# Mutational analysis of a nanobody designed against UPF0102 protein DCY97_11810

The target was UPF0102 protein DCY97_11810 from Bacteroidota.

Target sequence: MSEHNETGKIGEEVAREFLIKKGYRILDVNWRYNFKEIDIVAQQNNTMVFVEVKTRATLAFELPQEAVTLKKMRHLVYAADAYLTQKHLDLNSRFDIVTVLAAEPFRVLEHLEDAFRPNELL

Starting nanobody, numbered sequentially along the chain: DVQLVESGGGLVQPGGSLRLSCAASGRTYIILRMGWFRQAPGKEREFIGAIIWFLGTTYYAVSEKGRFTISRDNSKNTLYLQMNSLRPEDTAVYYCAASRRSGRSSRESSFKYWGQGTLVTVSS

Folding the sequences together gives this model.
């Protein structure tokens, strides 16, 4: 079992539990559509929240280096559209980033709500 | 805030074609969908189709018969409706609409921003 795969699973579990404690309802995890994946699908009140979980190896830096790329944003928006379509949902949506320290003890470093708006990058 | 302005309406003969435009201005980065509705005299406003702005993907009302095509020009923040093989029953006020919501809804309530409309008259 690769260490990378296990670290990723732990990070996602930590992010999920963090969101539950914040009052989010978790609807799906690791949801896939056409090779695109949504790490966590959650709901806060009447807003659908699509969450990208990213990891940081160290506390030593502020977070500049793991910016979500345009390609990744496009994939997440594509998957979110498919999710809402398949579930017949027409709600406000938001894209969040949760950053997890990928070193013991694993913990959430940051929850950036409304981290990007797809059209700002066109 | 977002403003929508339609243009391109007018009188056209049956069998003709017309292209409508909708220019968006203001805080356009918040718009996730844009679409077209129409309202014929004495009828309810009906959905024609929409585009998922970031993705460029279009979807249409189930009743749409393929005569209308929606497109966009992102550099001009402009939505288009190409209407071909026009018939008298296509006479209506055509409205541009925009939404901050994701998903593929045809409901008026899903679209929060509206233009004033442009009249299309199809008559001999």
């Amino acid at each position: 079992m690769s260490e990378h795969n296990e670290t990723g699973k732990i990070g996602e579990e930590v992010a999920r539990e963090f969101l539950i404690k914040k009052g989010y309802r978790i609807l799906d995890v690791n949801w896939r559509y056409n090779f695109k994946e949504i790490d966590i699908v959650a709901q806060q009140n009447n807003t659908m929240v699509f969450v990208e979980v990213k990891t940081r190896a160290t506390l030593a830096f502020e977070l500049p280096q793991e910016a979500v790329t345009l390609k990744k944003m496009r994939h997440l928006v594509y998957a979110a559209d498919a999710y809402l379509t398949q579930k017949h949902l027409d709600l406000n949506s938001r894209f969040d980033i949760v950053t997890v320290l990928a070193a013991e003890p694993f913990r959430v470093l940051e929850h950036l709500e409304d981290a990007f708006r797809p059209n700002e990058l066109l | 805030d977002v403003q929508l302005v339609e243009s391109g309406g007018g009188l056209v003969q049956p069998g003709g074609s017309l292209r409508l435009s909708c220019a968006a201005s203001g805080r356009t980065y918040i718009i996730l969908r844009m679409g077209w509705f129409r309202q014929a005299p004495g009828k309810e406003r009906e959905f024609i189709g929409a585009i998922i702005w970031f993705l460029g993907t279009t979807y249409y009302a189930v009743s749409e018969k393929g005569r209308f095509t929606i497109s966009r020009d992102n550099s001009k923040n402009t939505l288009y409706l190409q209407m071909n093989s026009l018939r008298p029953e296509d006479t209506a006020v055509y409205y541009c609409a925009a939404s901050r919501r994701s998903g593929r809804s045809s409901r008026e309530s899903s679209f929060k921003y509206w233009g004033q409309g442009t009249l299309v008259t199809v008559s001999s």

All structures and effects on binding described here were computed, and none was measured.

## CDR contacts around target Asp81, Asp90 and Pro118

The first mutant combined Tyr29 to Arg, Ile52 to Phe and Arg101 to Trp in the nanobody. Tyr29 had rested against target Arg117 and Glu120, Ile52 had grazed target Asp81, and Arg101 had lain along target Asp90, Leu91 and Asn92, forming a salt bridge with the aspartate. Predicted affinity was far lower than for the start, which remained the incumbent, the best design so far. No reliable complex emerged, and the loss could not be assigned to one mutation.

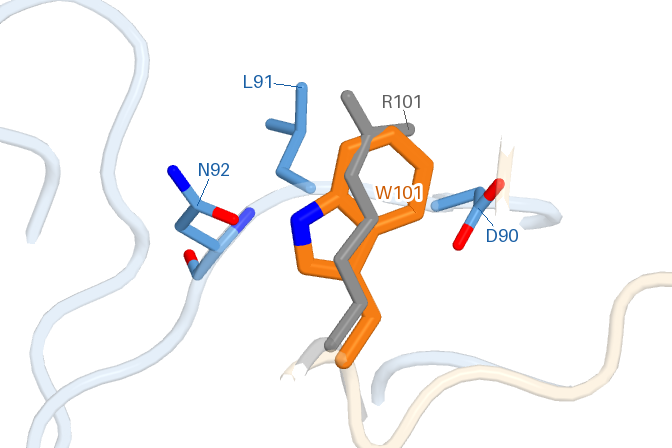
Arg101 to Trp, overlaid on the earlier pose near target Asp90, Leu91 and Asn92, with the old side chain gray, the new one orange and target residues blue. These views use one predicted model apiece and draw its polar contacts as dashes; some don't hold up in repeat predictions, and the text doesn't count them.

Arg104 to Lys altered a residue that formed a salt bridge with target Asp81. The mutant scored far below the incumbent. Its binding mode was uncertain, but since the charge was preserved, arginine's reach or its several hydrogen-bond donors probably mattered.

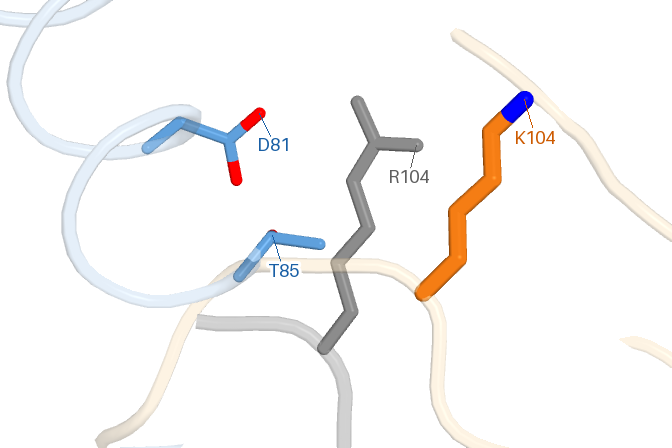
Arg104 to Lys, with target Asp81 and Thr85.

Leu32 to Asn, Arg100 to Thr and Ser110 to Asn were made together. Leu32 had contacted target Pro118, Arg100 had no stable partner, and Ser110 had hydrogen-bonded to target Asp90. Predicted affinity increased, and all three were carried forward. Asn32 and Thr100 only brushed target Pro118 and Asn92, respectively, while Asn110 lay against target Asp90. The backbone of binder Ser105 gained a hydrogen bond to that aspartate, which may have helped, although no mutation could be credited individually.

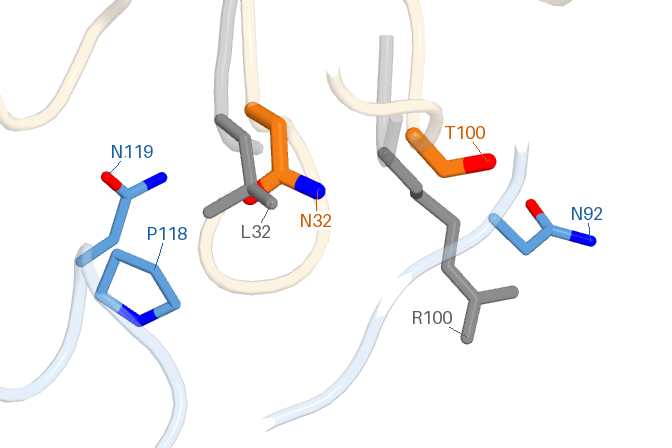
Leu32 to Asn and Arg100 to Thr, with target Asn92, Pro118 and Asn119.

Asn32 to Phe replaced a side chain in marginal contact with target Pro118. Predicted affinity was essentially unchanged, and Asn32 stayed. In a shifted pose the ring met target Pro118 and Leu121, but binder Ile31 lost its backbone hydrogen bond to target Asn119, and binder Arg33 its salt bridge to target Asp90. Gains and losses may have cancelled.

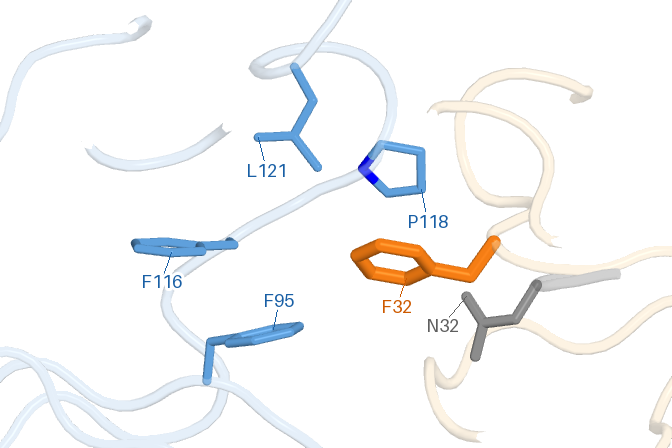
Asn32 to Phe, with target Phe95, Phe116, Pro118 and Leu121.

Arg101 to Ile removed a side chain that touched target Leu91 and held target Asp90 through a salt bridge and a hydrogen bond. This mutant scored above the incumbent and replaced it. Ile101 settled against target Asn92 and the nanobody shifted. Binder Arg33 lost its salt bridge, while target Asn119 exchanged its hydrogen bond with binder Ile31 for bonds with binder Asn32 and the Tyr29 backbone. The benefit may have come from this rearrangement as much as from the isoleucine's own contact.

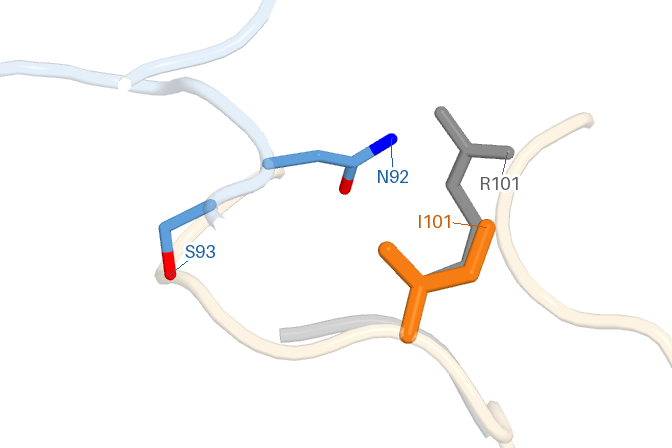
Arg101 to Ile near target Asn92 and Ser93, with the old binder overlaid on the new pose.

## Loops facing target Asn119 and the Asp90 to Ser93 segment

The next mutant carried Tyr29 to Leu, Ser102 to Lys and Ser105 to Thr. The original residues had used their backbones to hydrogen-bond with target Asn119, Ser93 and Leu91, respectively. Predicted affinity decreased sharply. The complex could not be modelled with confidence, so disruption of the backbone pairing was only one possible cause.

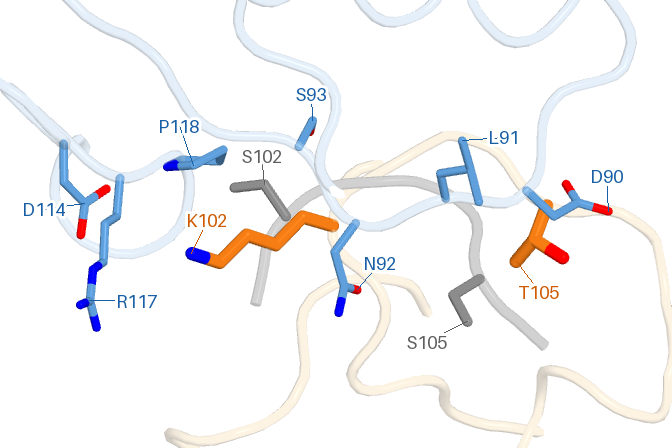
Ser102 to Lys and Ser105 to Thr, with target residues including Leu91, Ser93 and Pro118.

Arg33 to Gln was combined with Ile52 to Asn and Ser106 to Phe. In the incumbent, Arg33 hydrogen-bonded to target Asn92, Ile52 lightly touched target Asp81, and Ser106 bonded to target Asp90 through both backbone and side chain. The combination scored far below the incumbent. It yielded no dependable structure; lost polar contacts were a plausible cause, but the three effects were not separated.

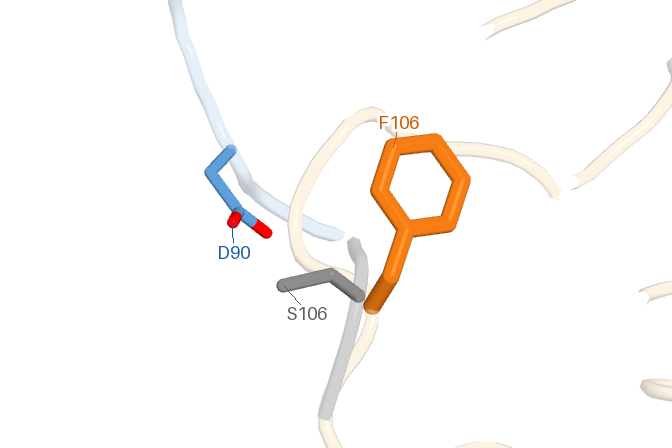
Ser106 to Phe, overlaid on the earlier pose beside target Asp90.

Ile31 to Asn changed a CDR1 residue that only skimmed target Asn119. Predicted affinity was much lower, and the nanobody could not be placed reliably. So faint a contact did not explain the loss, although isoleucine may have supported the loop's shape.

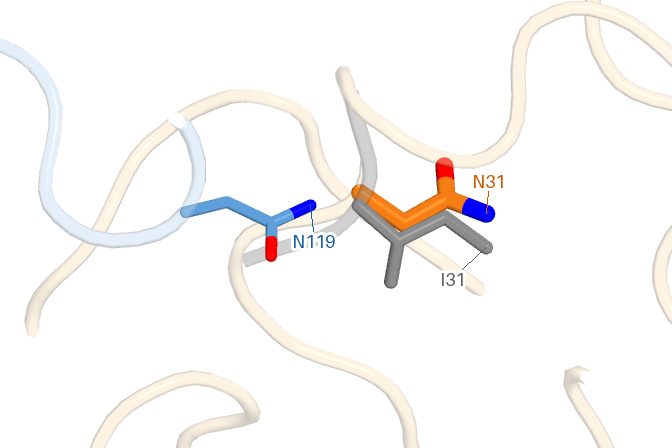
Ile31 to Asn, with target Asn119.

Ile31 to Thr put a smaller, β-branched residue at the same position beside target Asn119. A large decrease in predicted affinity followed. The pose moved, and the Thr31 backbone bonded to target Asn119 while binder Tyr29 and Asn32 lost their bonds to it. The two polar replacements together suggested that position 31 needed hydrophobic bulk.

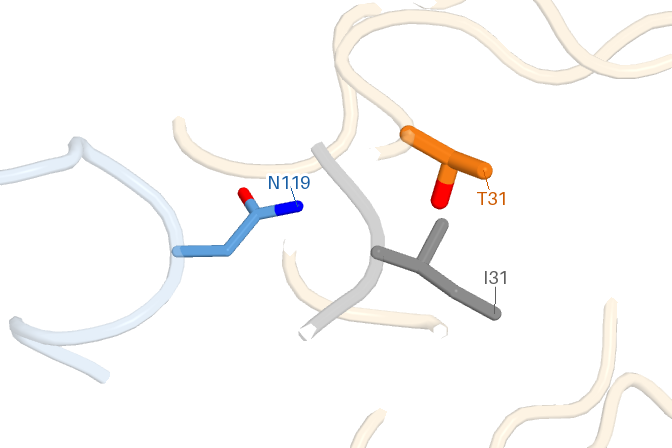
Ile31 to Thr, with target Asn119.

## The CDR2 hydrophobic patch and the CDR3 backbone

Phe54 to Lys removed a ring that nestled among target Arg74, Val77, Pro118, Leu121 and Leu122. The mutant scored far below the incumbent and gave no trustworthy complex. A positive charge was probably ill suited to a largely nonpolar patch bordered by an arginine.

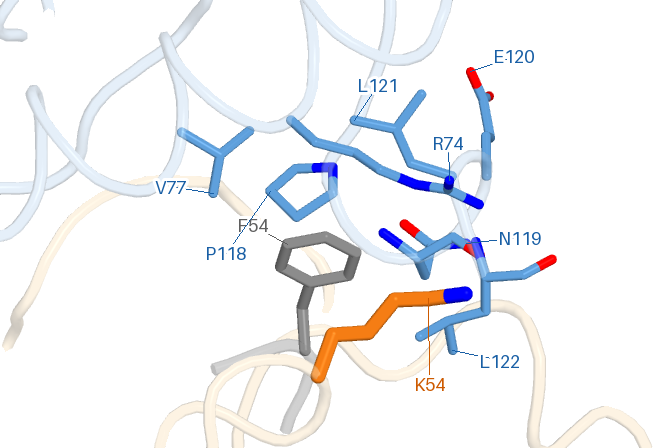
Phe54 to Lys, overlaid on the earlier pose near target Arg74, Val77, Pro118, Leu121 and Leu122.

Ser105 to Val affected a residue that lay against target Leu91 and paired with it backbone to backbone. Predicted affinity decreased greatly, with no well-defined binding mode. Branching at the β-carbon may have crowded this pairing, which would also fit the earlier triple mutant containing Thr105.

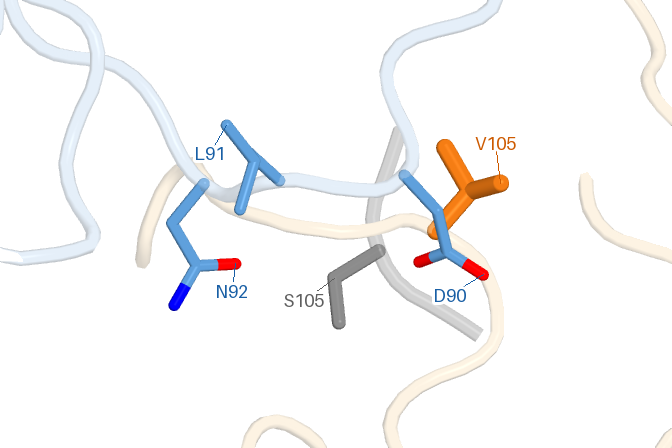
Ser105 to Val, overlaid on the earlier pose near target Asp90, Leu91 and Asn92.

Ile101 to His, Ser106 to Asn and Asn110 to Thr came together. Ile101 and Asn110 had both contacted target Asn92, and Ser106 had bonded to target Asp90. The mutant scored about level with the incumbent and was not kept. Asn106 had no lasting contact, but His101 hydrogen-bonded to target Asp90 and Thr110 leaned on it. The pose shifted, and CDR1 traded its newer hydrogen bonds for its starting contacts. The two arrangements appeared comparably favorable.

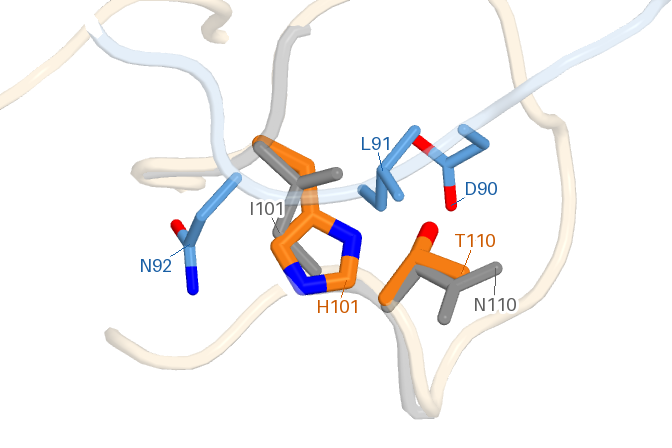
Ile101 to His and Asn110 to Thr near target Asp90, Leu91 and Asn92, with the old binder overlaid on the new pose.

Gly103 to Gln added a side chain where the binder's backbone hydrogen-bonded to target Ser93. Predicted affinity was far lower. No convincing pose was found, but the loop may have required glycine's small size or its unusual backbone angles.

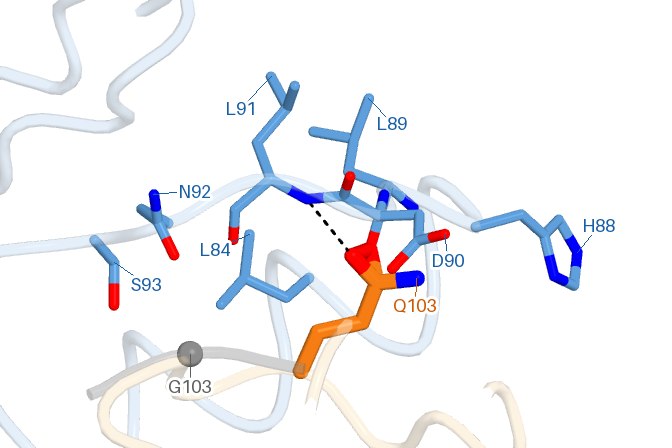
Gly103 to Gln, with target residues including Leu84, Leu91 and Ser93.

Ser102 to Phe enlarged a residue that paired with the backbone of target Ser93 and touched target Pro118. Predicted affinity stayed about the same, and serine was retained. Phe102 kept both contacts and also reached target Val77, Ala80, Asp81 and Phe95. However, binder Gly103 and Asn110 lost their hydrogen bonds to target Ser93 and Asn92, possibly offsetting the added packing.

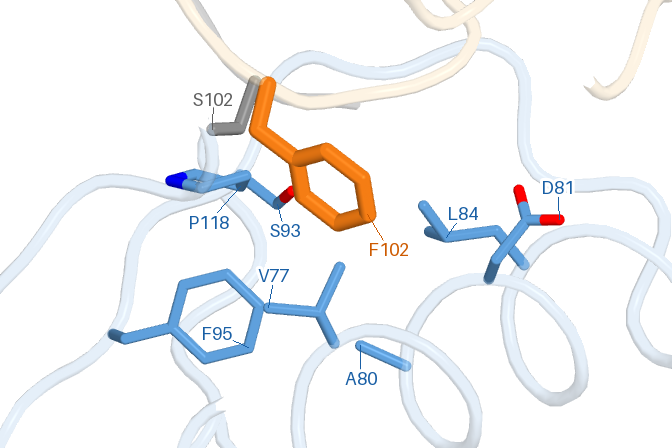
Ser102 to Phe, with target residues including Val77, Ala80, Ser93, Phe95 and Pro118.

Another mutant joined Ile31 to Tyr, Asn32 to Arg and Phe54 to Val. Ile31 had grazed target Asn119, Asn32 had hydrogen-bonded to it, and Phe54 had covered the patch around target Val77. It scored far below the incumbent, and its placement was unresolved. Positions 31 and 54 had each been sensitive alone, so either could have contributed, as could Arg32.

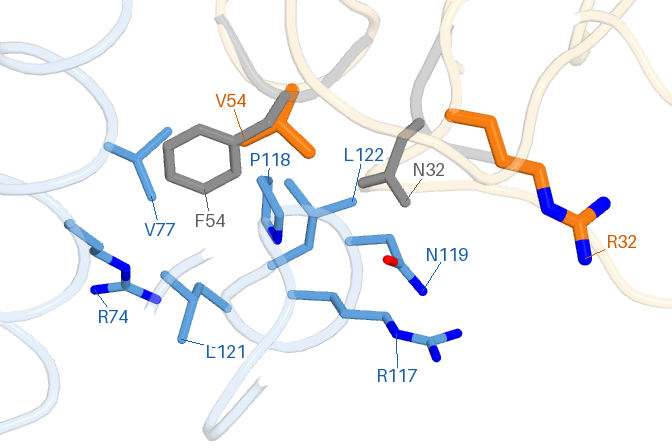
Phe54 to Val and Asn32 to Arg, overlaid on the earlier pose near target Val77, Pro118, Asn119 and Leu122.

## Charged and polar positions along CDR3

Lys112 to Asp reversed the charge of a binder residue with no persistent target contact. Predicted affinity was higher, and the mutant became the incumbent. Asp112 likewise made no steady contact, but binder Thr100 gained a hydrogen bond to target Arg117, while binder Gly103 lost its bond to target Ser93. The effect was presumably indirect, through loop conformation or longer-range electrostatics.

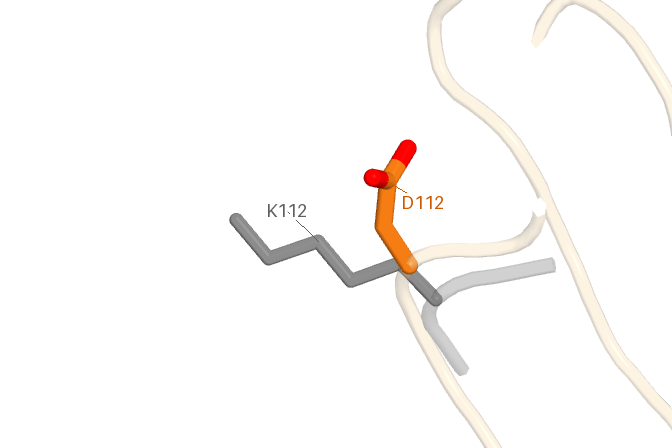
Lys112 to Asp, with no target residue near enough to be drawn.

Arg104 to Asp reversed another charge. Besides its salt bridge to target Asp81, the arginine by now contacted target Leu84, hydrogen-bonded to target Thr85 and paired with the backbone of target Leu91. Predicted affinity decreased steeply. No credible complex was obtained; the short acidic side chain probably gave up the arginine's contacts and repelled target Asp81.

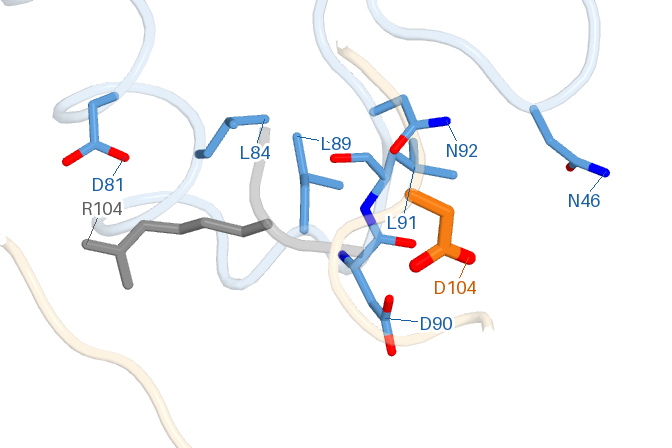
Arg104 to Asp, overlaid on the earlier pose near target Asp81, Leu84 and Leu91.

Tyr29 to Gln, Ser106 to Arg and Asn110 to Leu replaced residues that hydrogen-bonded to target Asn119, Asp90 and Asn92, respectively. The mutant scored below the incumbent. Gln29 kept only a glancing contact, Arg106 packed against the aspartate but hydrogen-bonded only through its backbone, and Leu110 touched its partner without a hydrogen bond. These polar losses likely contributed, in unknown proportions.

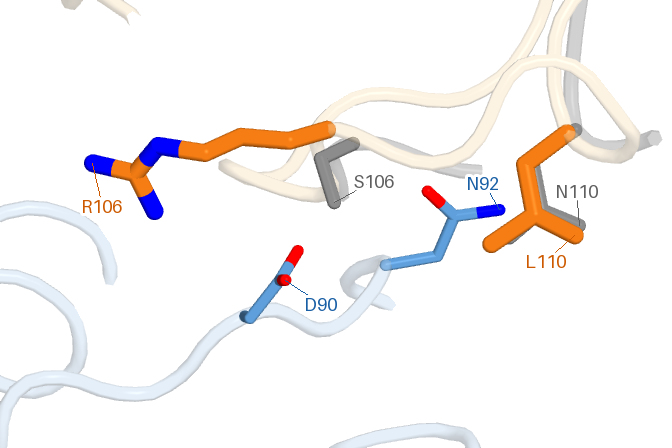
Ser106 to Arg and Asn110 to Leu, with target Asp90 and Asn92.

## The interface as a whole

The best design carried Leu32 to Asn, Arg100 to Thr, Arg101 to Ile, Ser110 to Asn and Lys112 to Asp. Its predicted affinity was far higher than that of the start, and its interface was modelled with confidence.

Final sequence: DVQLVESGGGLVQPGGSLRLSCAASGRTYIINRMGWFRQAPGKEREFIGAIIWFLGTTYYAVSEKGRFTISRDNSKNTLYLQMNSLRPEDTAVYYCAASTISGRSSRESNFDYWGQGTLVTVSS

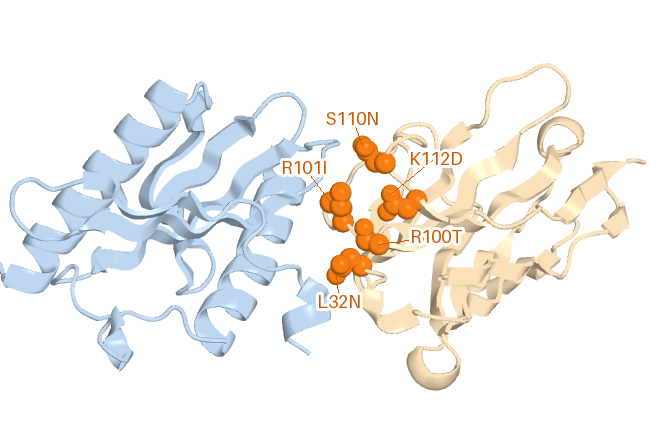
The final complex, with the target pale blue, the binder pale orange and side chains that differ from the start as orange spheres.

The predictions favored a binder with large nonpolar side chains, Phe54 and Leu55, on the patch formed by target Val77, Tyr78, Pro118, Leu121 and Leu122. In CDR3 they favored arginine at 104 opposite target Asp81 and Thr85, flanked by the small Gly103 and Ser105, in a loop whose backbone paired with target Leu91 and Ser93. Hydrogen bonds surrounded this core: binder Tyr29 and Asn32 to target Asn119, Thr100 to target Arg117, Ser106 to target Asp90, and Arg33 and Asn110 to target Asn92. Isoleucine was preferred over arginine at binder position 101, and aspartate over lysine at 112, whereas phenylalanine at 32 or 102 added contacts without a predicted gain. The binder changes to avoid, according to the predictions, were lysine at 54, lysine or aspartate at 104, added bulk at 103 or 105, and polar replacements for Ile31, despite how little it touched the target.